Q: The target is the ribosomal silencing factor RsfS from Pseudomonadota: MATAETLRDLAISVLDEHKALDIKSIDVRKQTDITDYLIIASGTSDRHLRALADAVMACMREEGVKPIGKEGLTVGDWALVDLGDVVVHVMRPEVRDFYQLERLWGELPQLRGQNEGR

The starting nanobody is: EVQLVESGGGVVQPGGSLRLSCAASGFTFSSYDMYWYRQAAGIERELIASIIHRGMKGYVDSVKGRFTISRDNSENTMYLQMNSLRAEDTGLYYCATRDPVNNRLHPVWGQGTLVTVSS

Here is the predicted structure of the unmutated complex.
């Protein structure tokens, strides 16, 4: 079976091949038991977001990985593909800026001993 | 009509605790991600916590370990348990979700509930 790191790398590669913007991978294993990695990327249009999500799912099907879930494929500003050990979010840039998922997860908690006063 | 109503704010001493509630109506609550934002005077509204897909809970670094987000889908209510409160936690707290009617970028907001942490 593909490892979480293999799924992460494949998803990043597919997103890059399909011109996703600002692809970010966040290791969340120390923060939650629900998944291992979050991948966050931007698309330029509703159609582009849908195409990105579809490409990730098609790539995973070729690897024998069925998505556990998918959301927002009919909504044009945010789509999600849940691969179990990896969750992929594709978002319009302004939605990404507003919801700031990276701040929830990507500002790593190493600061717990260092930067509490931020 | 989609509505979010925050409650549970108040005045508390540093180190104290409060539990905020966000009552939701007018949409299928269990189908939507929920978020808490706060706004201190003179500052833009900032995201502080979310409860999203599969119940994943996320927190900004400044509240991790002190705040806990949760939801009760049977009561259409989201909560924010705030412990070890600090003066910098003072502000107006808003819950938010994506517009469930139009599926648009702009979220639906509540009116906010005020939290004041002062000695």
């Amino acid at each position: 079976m593909a490892t979480a790191e293999t799924l992460r790398d494949l998803a990043i590669s597919v997103l890059d091949e399909h011109k996703a913007l600002d692809i970010k991978s966040i290791d969340v294993r120390k923060q939650t038991d629900i998944t291992d990695y979050l991948i966050i990327a931007s698309g330029t249009s509703d159609r582009h977001l849908r195409a990105l999500a579809d490409a990730v799912m098609a790539c995973m099907r070729e690897e024998g990985v069925k998505p556990i879930g998918k959301e927002g494929l009919t909504v044009g500003d945010w789509a999600l593909v849940d691969l179990g050990d990896v969750v992929v979010h594709v978002m319009r840039p302004e939605v990404r800026d507003f919801y700031q998922l990276e701040r929830l997860w990507g500002e790593l908690p190493q600061l717990r001993g260092q930067n509490e006063g931020r | 009509e989609v509505q979010l109503v925050e409650s549970g704010g108040g005045v508390v001493q540093p180190g104290g605790s409060l539990r905020l509630s966000c009552a939701a109506s007018g949409f299928t609550f269990s189908s939507y991600d929920m978020y808490w934002y706060r706004q201190a005077a003179g500052i833009e509204r900032e995201l502080i916590a979310s409860i999203i897909h599969r119940g994943m809970k996320g927190y900004v670094d400044s509240v991790k370990g002190r705040f806990t987000i949760s939801r009760d889908n049977s009561e259409n209510t989201m909560y924010l348990q705030m412990n070890s409160l600090r003066a910098e936690d003072t502000g107006l707290y808003y819950c938010a979700t994506r517009d469930p009617v139009n599926n648009r970028l702009h979220p639906v907001w509540g009116q906010g509930t005020l939290v004041t942490v002062s000695s």

A: Every structure and outcome here is computed rather than measured.

Q: Numbering each chain sequentially, binder Y35 rests against target W78 and Y99, while binder Y59 grazes target R103 and L104. What comes of Y to K at position 35 with Y to S at position 59?

A: The calculation disfavors the pair, so the starting nanobody remains the working design. No reliable pose emerges, though burying a charge among aromatic rings may be costly.

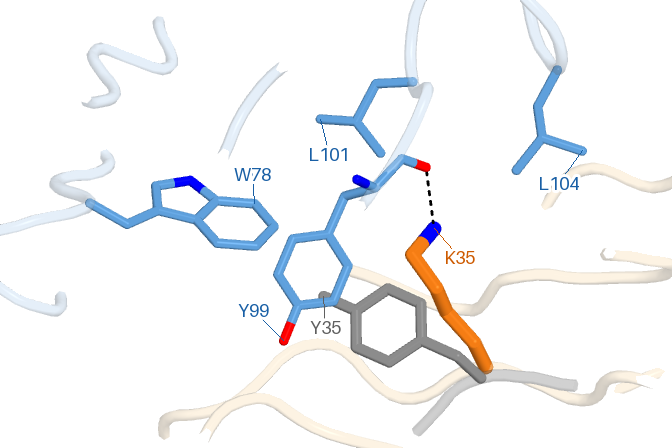
Y to K at position 35, old side chain gray and new orange, with target W78 and Y99 in blue. Only one of the repeated predictions is pictured each time, with dashes for its possible hydrogen bonds; some don't hold up in repeat predictions, and the text doesn't count them.

Q: At the same sites, what about Y to I at position 35 with Y to V at position 59?

A: The modelled interaction gets much stronger, and both replacements enter the working design. Binder I35 meets target F98 and Y99, V59 skims target L104, and binder D33 gains contact with target W78 and Y99. A compact hydrophobic residue may seat this aromatic patch better, though neither replacement is isolated.

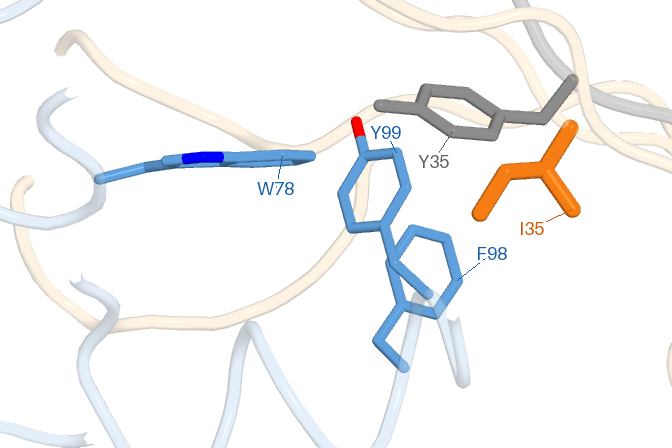
Y to I at position 35, beside target W78, F98 and Y99.

Q: Binder T97 hydrogen-bonds to target Y99, and binder L105 touches target R92 and E94. How does T to V at position 97 fare with L to K at position 105?

A: This design is disfavored. Valine loses the hydrogen bond, and lysine pairs with target D46 but approaches the target's positive R92. Either could hurt.

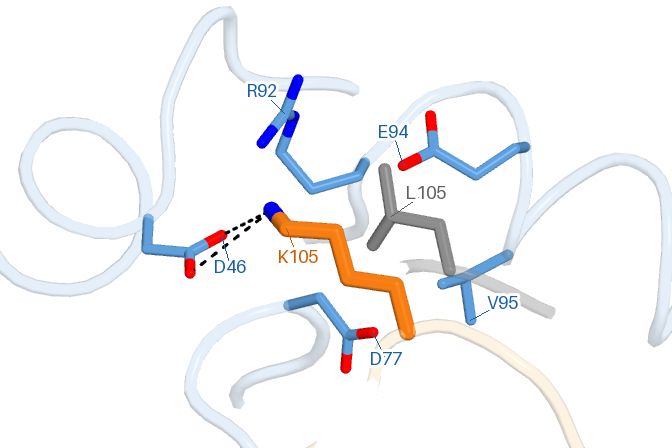
L to K at position 105, near target D46 and R92.

Q: Binder D99 has no lasting contact, while P107 lies against target F98. What about D to N at position 99 with P to Y at position 107?

A: The modelled interaction weakens. Asparagine remains unengaged, while tyrosine keeps the F98 contact and hydrogen-bonds to target E94's backbone. Binder L105 leaves target R92, but the contacts offer no clear explanation.

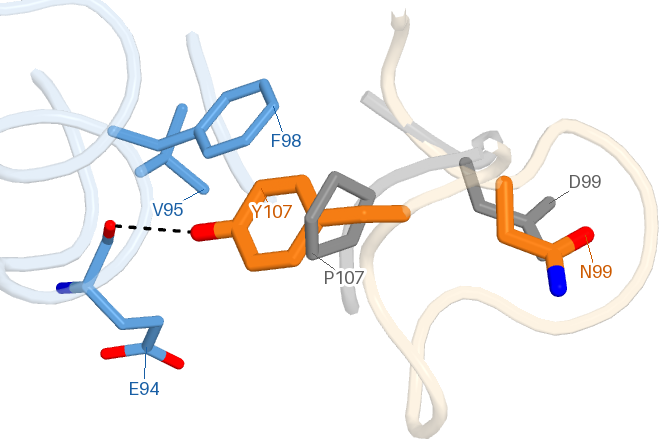
P to Y at position 107 and D to N at position 99, with target E94 and F98.

Q: Suppose D to N at position 99 instead accompanies L to K at position 105, beside target R92 and E94?

A: The calculation disfavors that too. Neither new residue holds a target contact, so losing leucine's packing is a plausible cause.

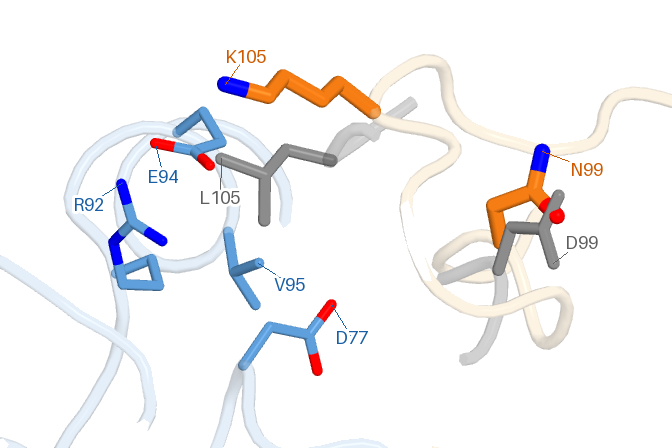
L to K at position 105 and D to N at position 99, with target R92 and E94.

Q: Binder D33 touches target W78 and Y99, its backbone hydrogen-bonding to the latter. Binder R54 forms a salt bridge with target D82 and hydrogen bonds with the target backbone at I34 and G84. What follows D to V at position 33 with R to L at position 54?

A: A much weaker modelled interaction, with no dependable pose. Leucine cannot supply arginine's polar bonds, but either replacement could be responsible.

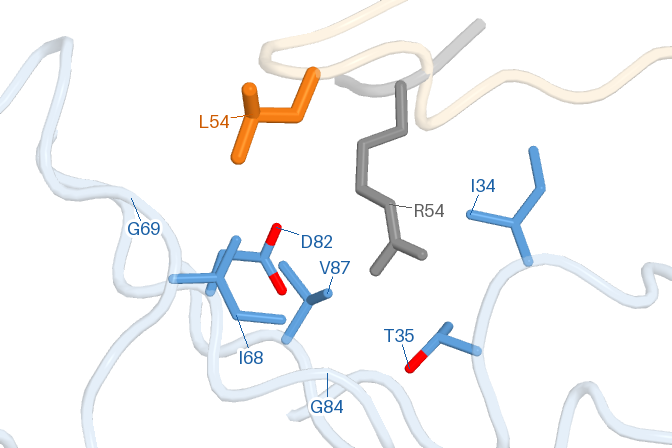
R to L at position 54, near target I34, D82 and G84.

Q: And D to I at position 33 alone, against target W78 and Y99?

A: It is strongly disfavored. Isoleucine touches both rings, but the backbone hydrogen bond disappears, and binder Y37, I52 and R98 each lose some packing. The branched side chain may shift how the loop sits.

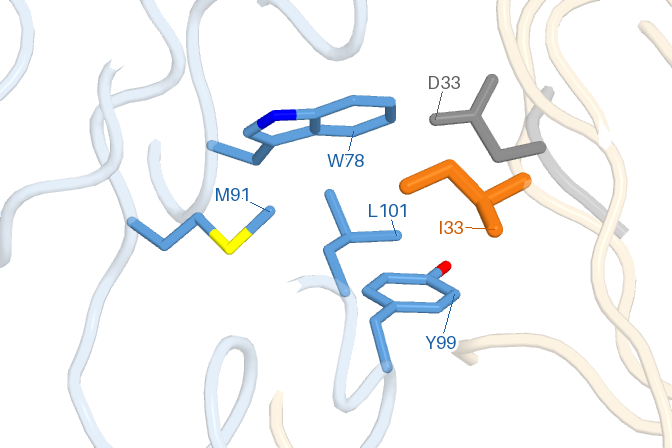
D to I at position 33, beside target W78 and Y99.

Q: Binder T97 and N103 hydrogen-bond to target Y99 and D46, respectively. What about T to V at position 97 with N to Y at position 103?

A: The modelled interaction gets much weaker. Valine only brushes target Y99, and tyrosine lies against target V75. That packing probably fails to repay the lost hydrogen bonds.

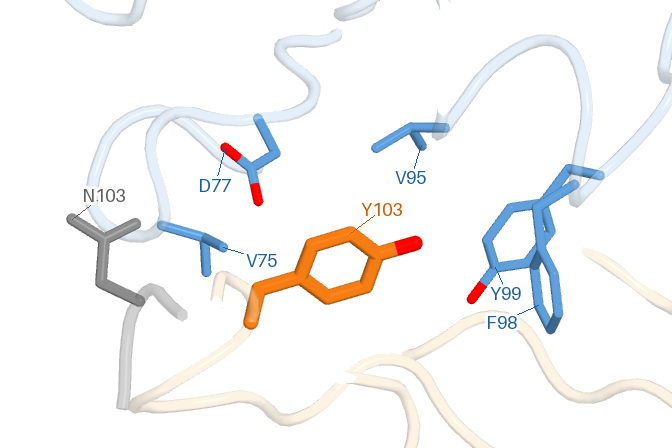
N to Y at position 103 near target V75 and D77, with the old binder overlaid on the new pose.

Q: Binder K57 grazes target W105. Binder R98 forms a salt bridge with target D77 and lies along target W78 and Y99. How does K to P at position 57 fare with R to I at position 98?

A: The calculation heavily disfavors it. Proline's backbone hydrogen-bonds to target W105, and isoleucine meets target V95, F98 and Y99. The lost salt bridge may matter, as may proline's rigidity.

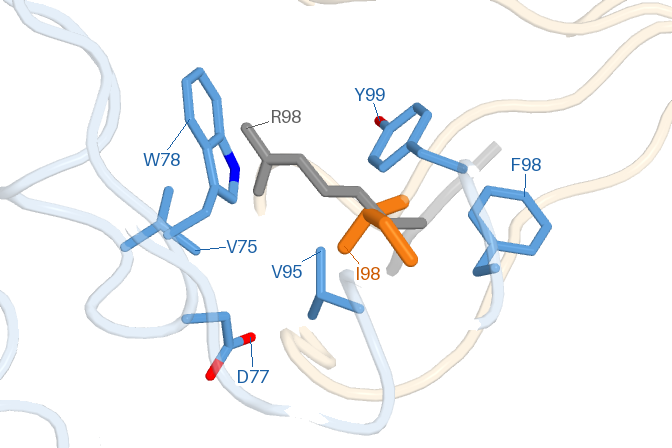
R to I at position 98, among target D77, W78, F98 and Y99.

Q: Binder I52 sits against target L101. What does I to N at position 52 do?

A: It greatly weakens the modelled interaction and leaves the pose uncertain. A polar amide probably suits this hydrophobic spot poorly.

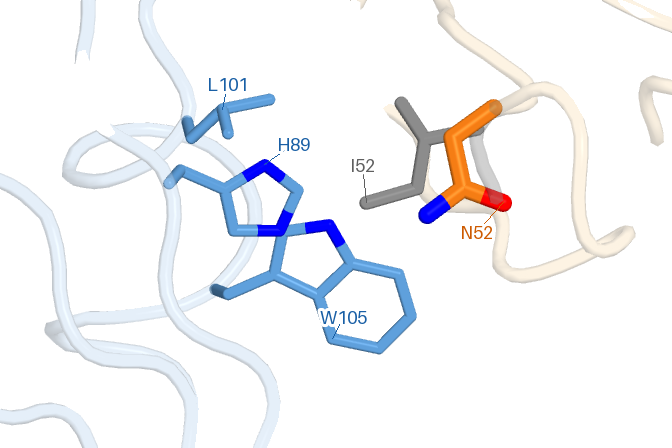
I to N at position 52, overlaid on the earlier pose near target L101 and W105.

Q: Binder H53 hydrogen-bonds to target E71 and D82 and touches target L80. What about H to Y at position 53?

A: The calculation favors it, and it joins the working design. Tyrosine keeps a hydrogen bond to target D82 while lying against target E71, L80 and V87. Its larger ring probably fills this partly polar, partly hydrophobic surface better.

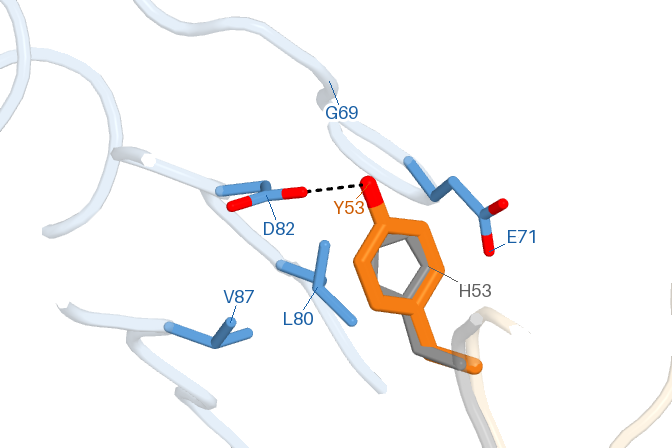
H to Y at position 53, among target E71, L80, D82 and V87.

Q: Binder R54 still engages target I34 and D82, and V59 skims target L104. What follows R to M at position 54 with V to E at position 59?

A: The modelled interaction weakens sharply. Methionine keeps the I34 contact without the salt bridge, glutamate hardly engages, and binder Y53 loses target V87. The missing charge pair is a likely cause, though not an isolated one.

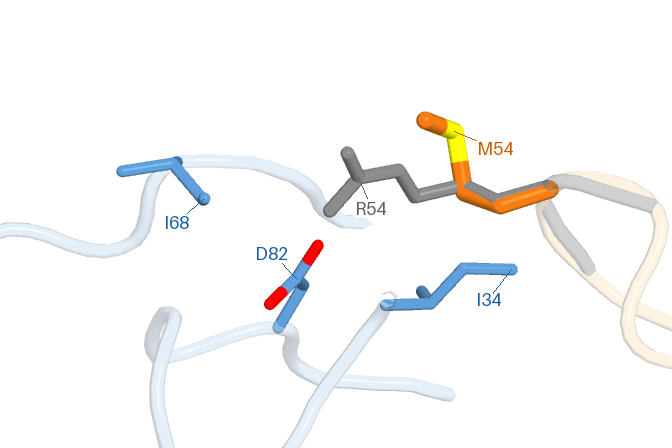
R to M at position 54, beside target I34 and D82.

Q: Binder I35 nestles against target F98 and Y99. How about I to M at position 35?

A: This design is strongly disfavored. Methionine reaches only target Y99, and binder D33 loses its hold on target W78 and Y99. Shape therefore seems to matter beyond hydrophobicity.

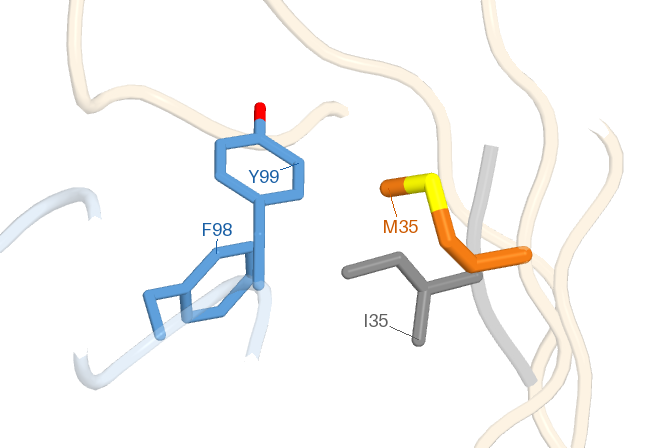
I to M at position 35, beside target F98 and Y99.

Q: Binder G58 lightly contacts target L104 and W105. What happens with G to W at position 58?

A: The modelled interaction gets far weaker, and no trustworthy pose emerges. There is probably too little room for tryptophan.

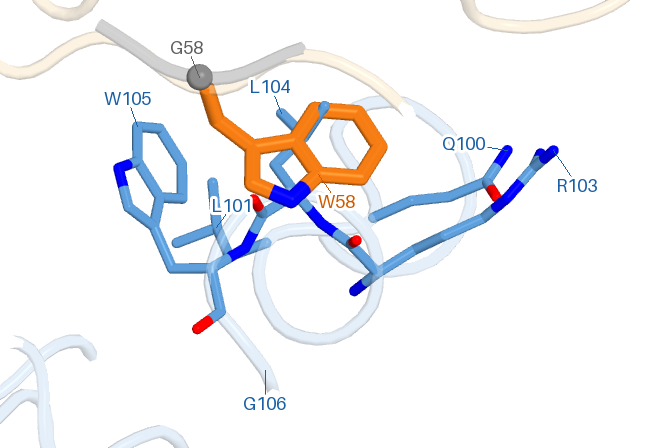
G to W at position 58, overlaid on the earlier pose near target L104 and W105.

Q: Binder D33 meets target W78 and Y99, and binder L105 meets target D77, R92 and E94. What about D to K at position 33 with L to T at position 105?

A: The pair is heavily disfavored. The pose is too uncertain to interpret, but the charge reversal or leucine's removal could contribute.

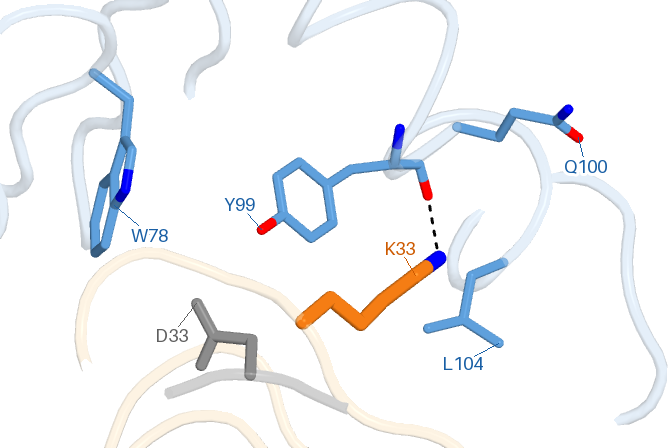
D to K at position 33, near target W78 and Y99.

Q: Binder R98 pairs with target D77 and touches target W78 and Y99. What does R to K at position 98 do?

A: It makes the modelled interaction much weaker. Lysine retains the salt bridge and the Y99 contacts but misses target W78. Charge alone seems insufficient, perhaps because arginine's flat tip suits that ring.

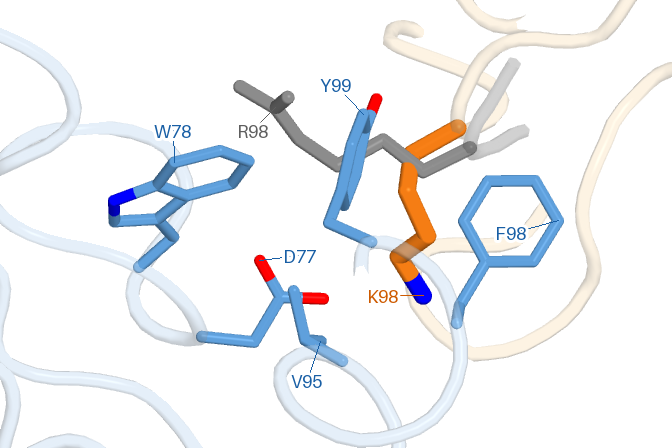
R to K at position 98, beside target D77, W78 and Y99.

Q: With binder I35 against target F98 and Y99, and L105 against target D77, R92 and E94, how does I to N at position 35 fare with L to H at position 105?

A: The calculation strongly disfavors it. Asparagine loses target F98, histidine shifts toward target V95, F98 and Y99, and binder D33 loses target Y99. Either replacement may unsettle the aromatic patch.

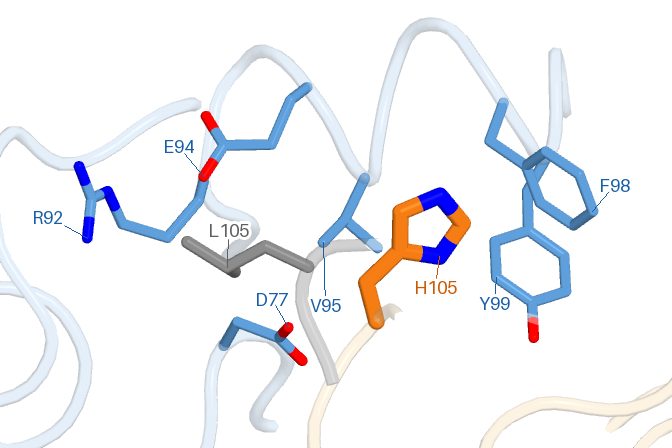
L to H at position 105, among target D77, V95, F98 and Y99.

Q: Which design is best overall?

A: The one combining Y to I at position 35, H to Y at position 53 and Y to V at position 59. Its modelled interaction is much stronger than the starting nanobody's, with moderate confidence in the interface.

Its sequence is: EVQLVESGGGVVQPGGSLRLSCAASGFTFSSYDMIWYRQAAGIERELIASIIYRGMKGVVDSVKGRFTISRDNSENTMYLQMNSLRAEDTGLYYCATRDPVNNRLHPVWGQGTLVTVSS

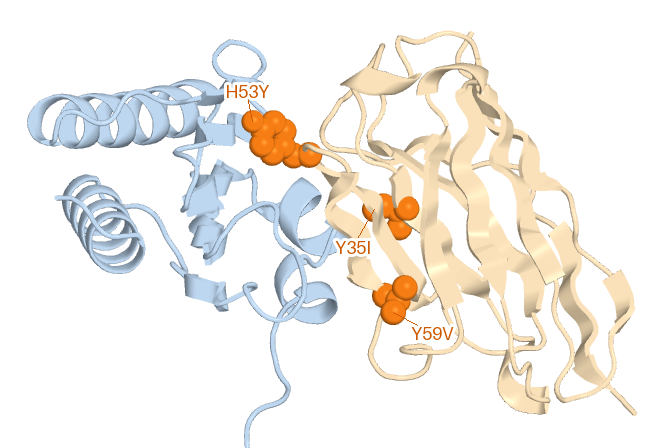
The final complex, target pale blue and binder pale orange, with replaced side chains as orange spheres.

Q: What does this target want from a binder?

A: The predictions favor a close fit around target W78, F98 and Y99, with binder isoleucine at 35, aspartate at 33 and arginine at 98, which also pairs with target D77. They also favor hydrophobic isoleucine at 52 against target L101, and tyrosine at 53 for packing and a hydrogen bond to target D82.

Paired replacements suggest, less firmly, binder arginine at 54 for its salt bridge, valine at 59, hydrogen-bonding residues at 97 and 103, and leucine at 105. The predictions argue against bulk at 58, a polar amide at 52, and seemingly conservative swaps that lose aromatic contacts, such as methionine at 35 or lysine at 98.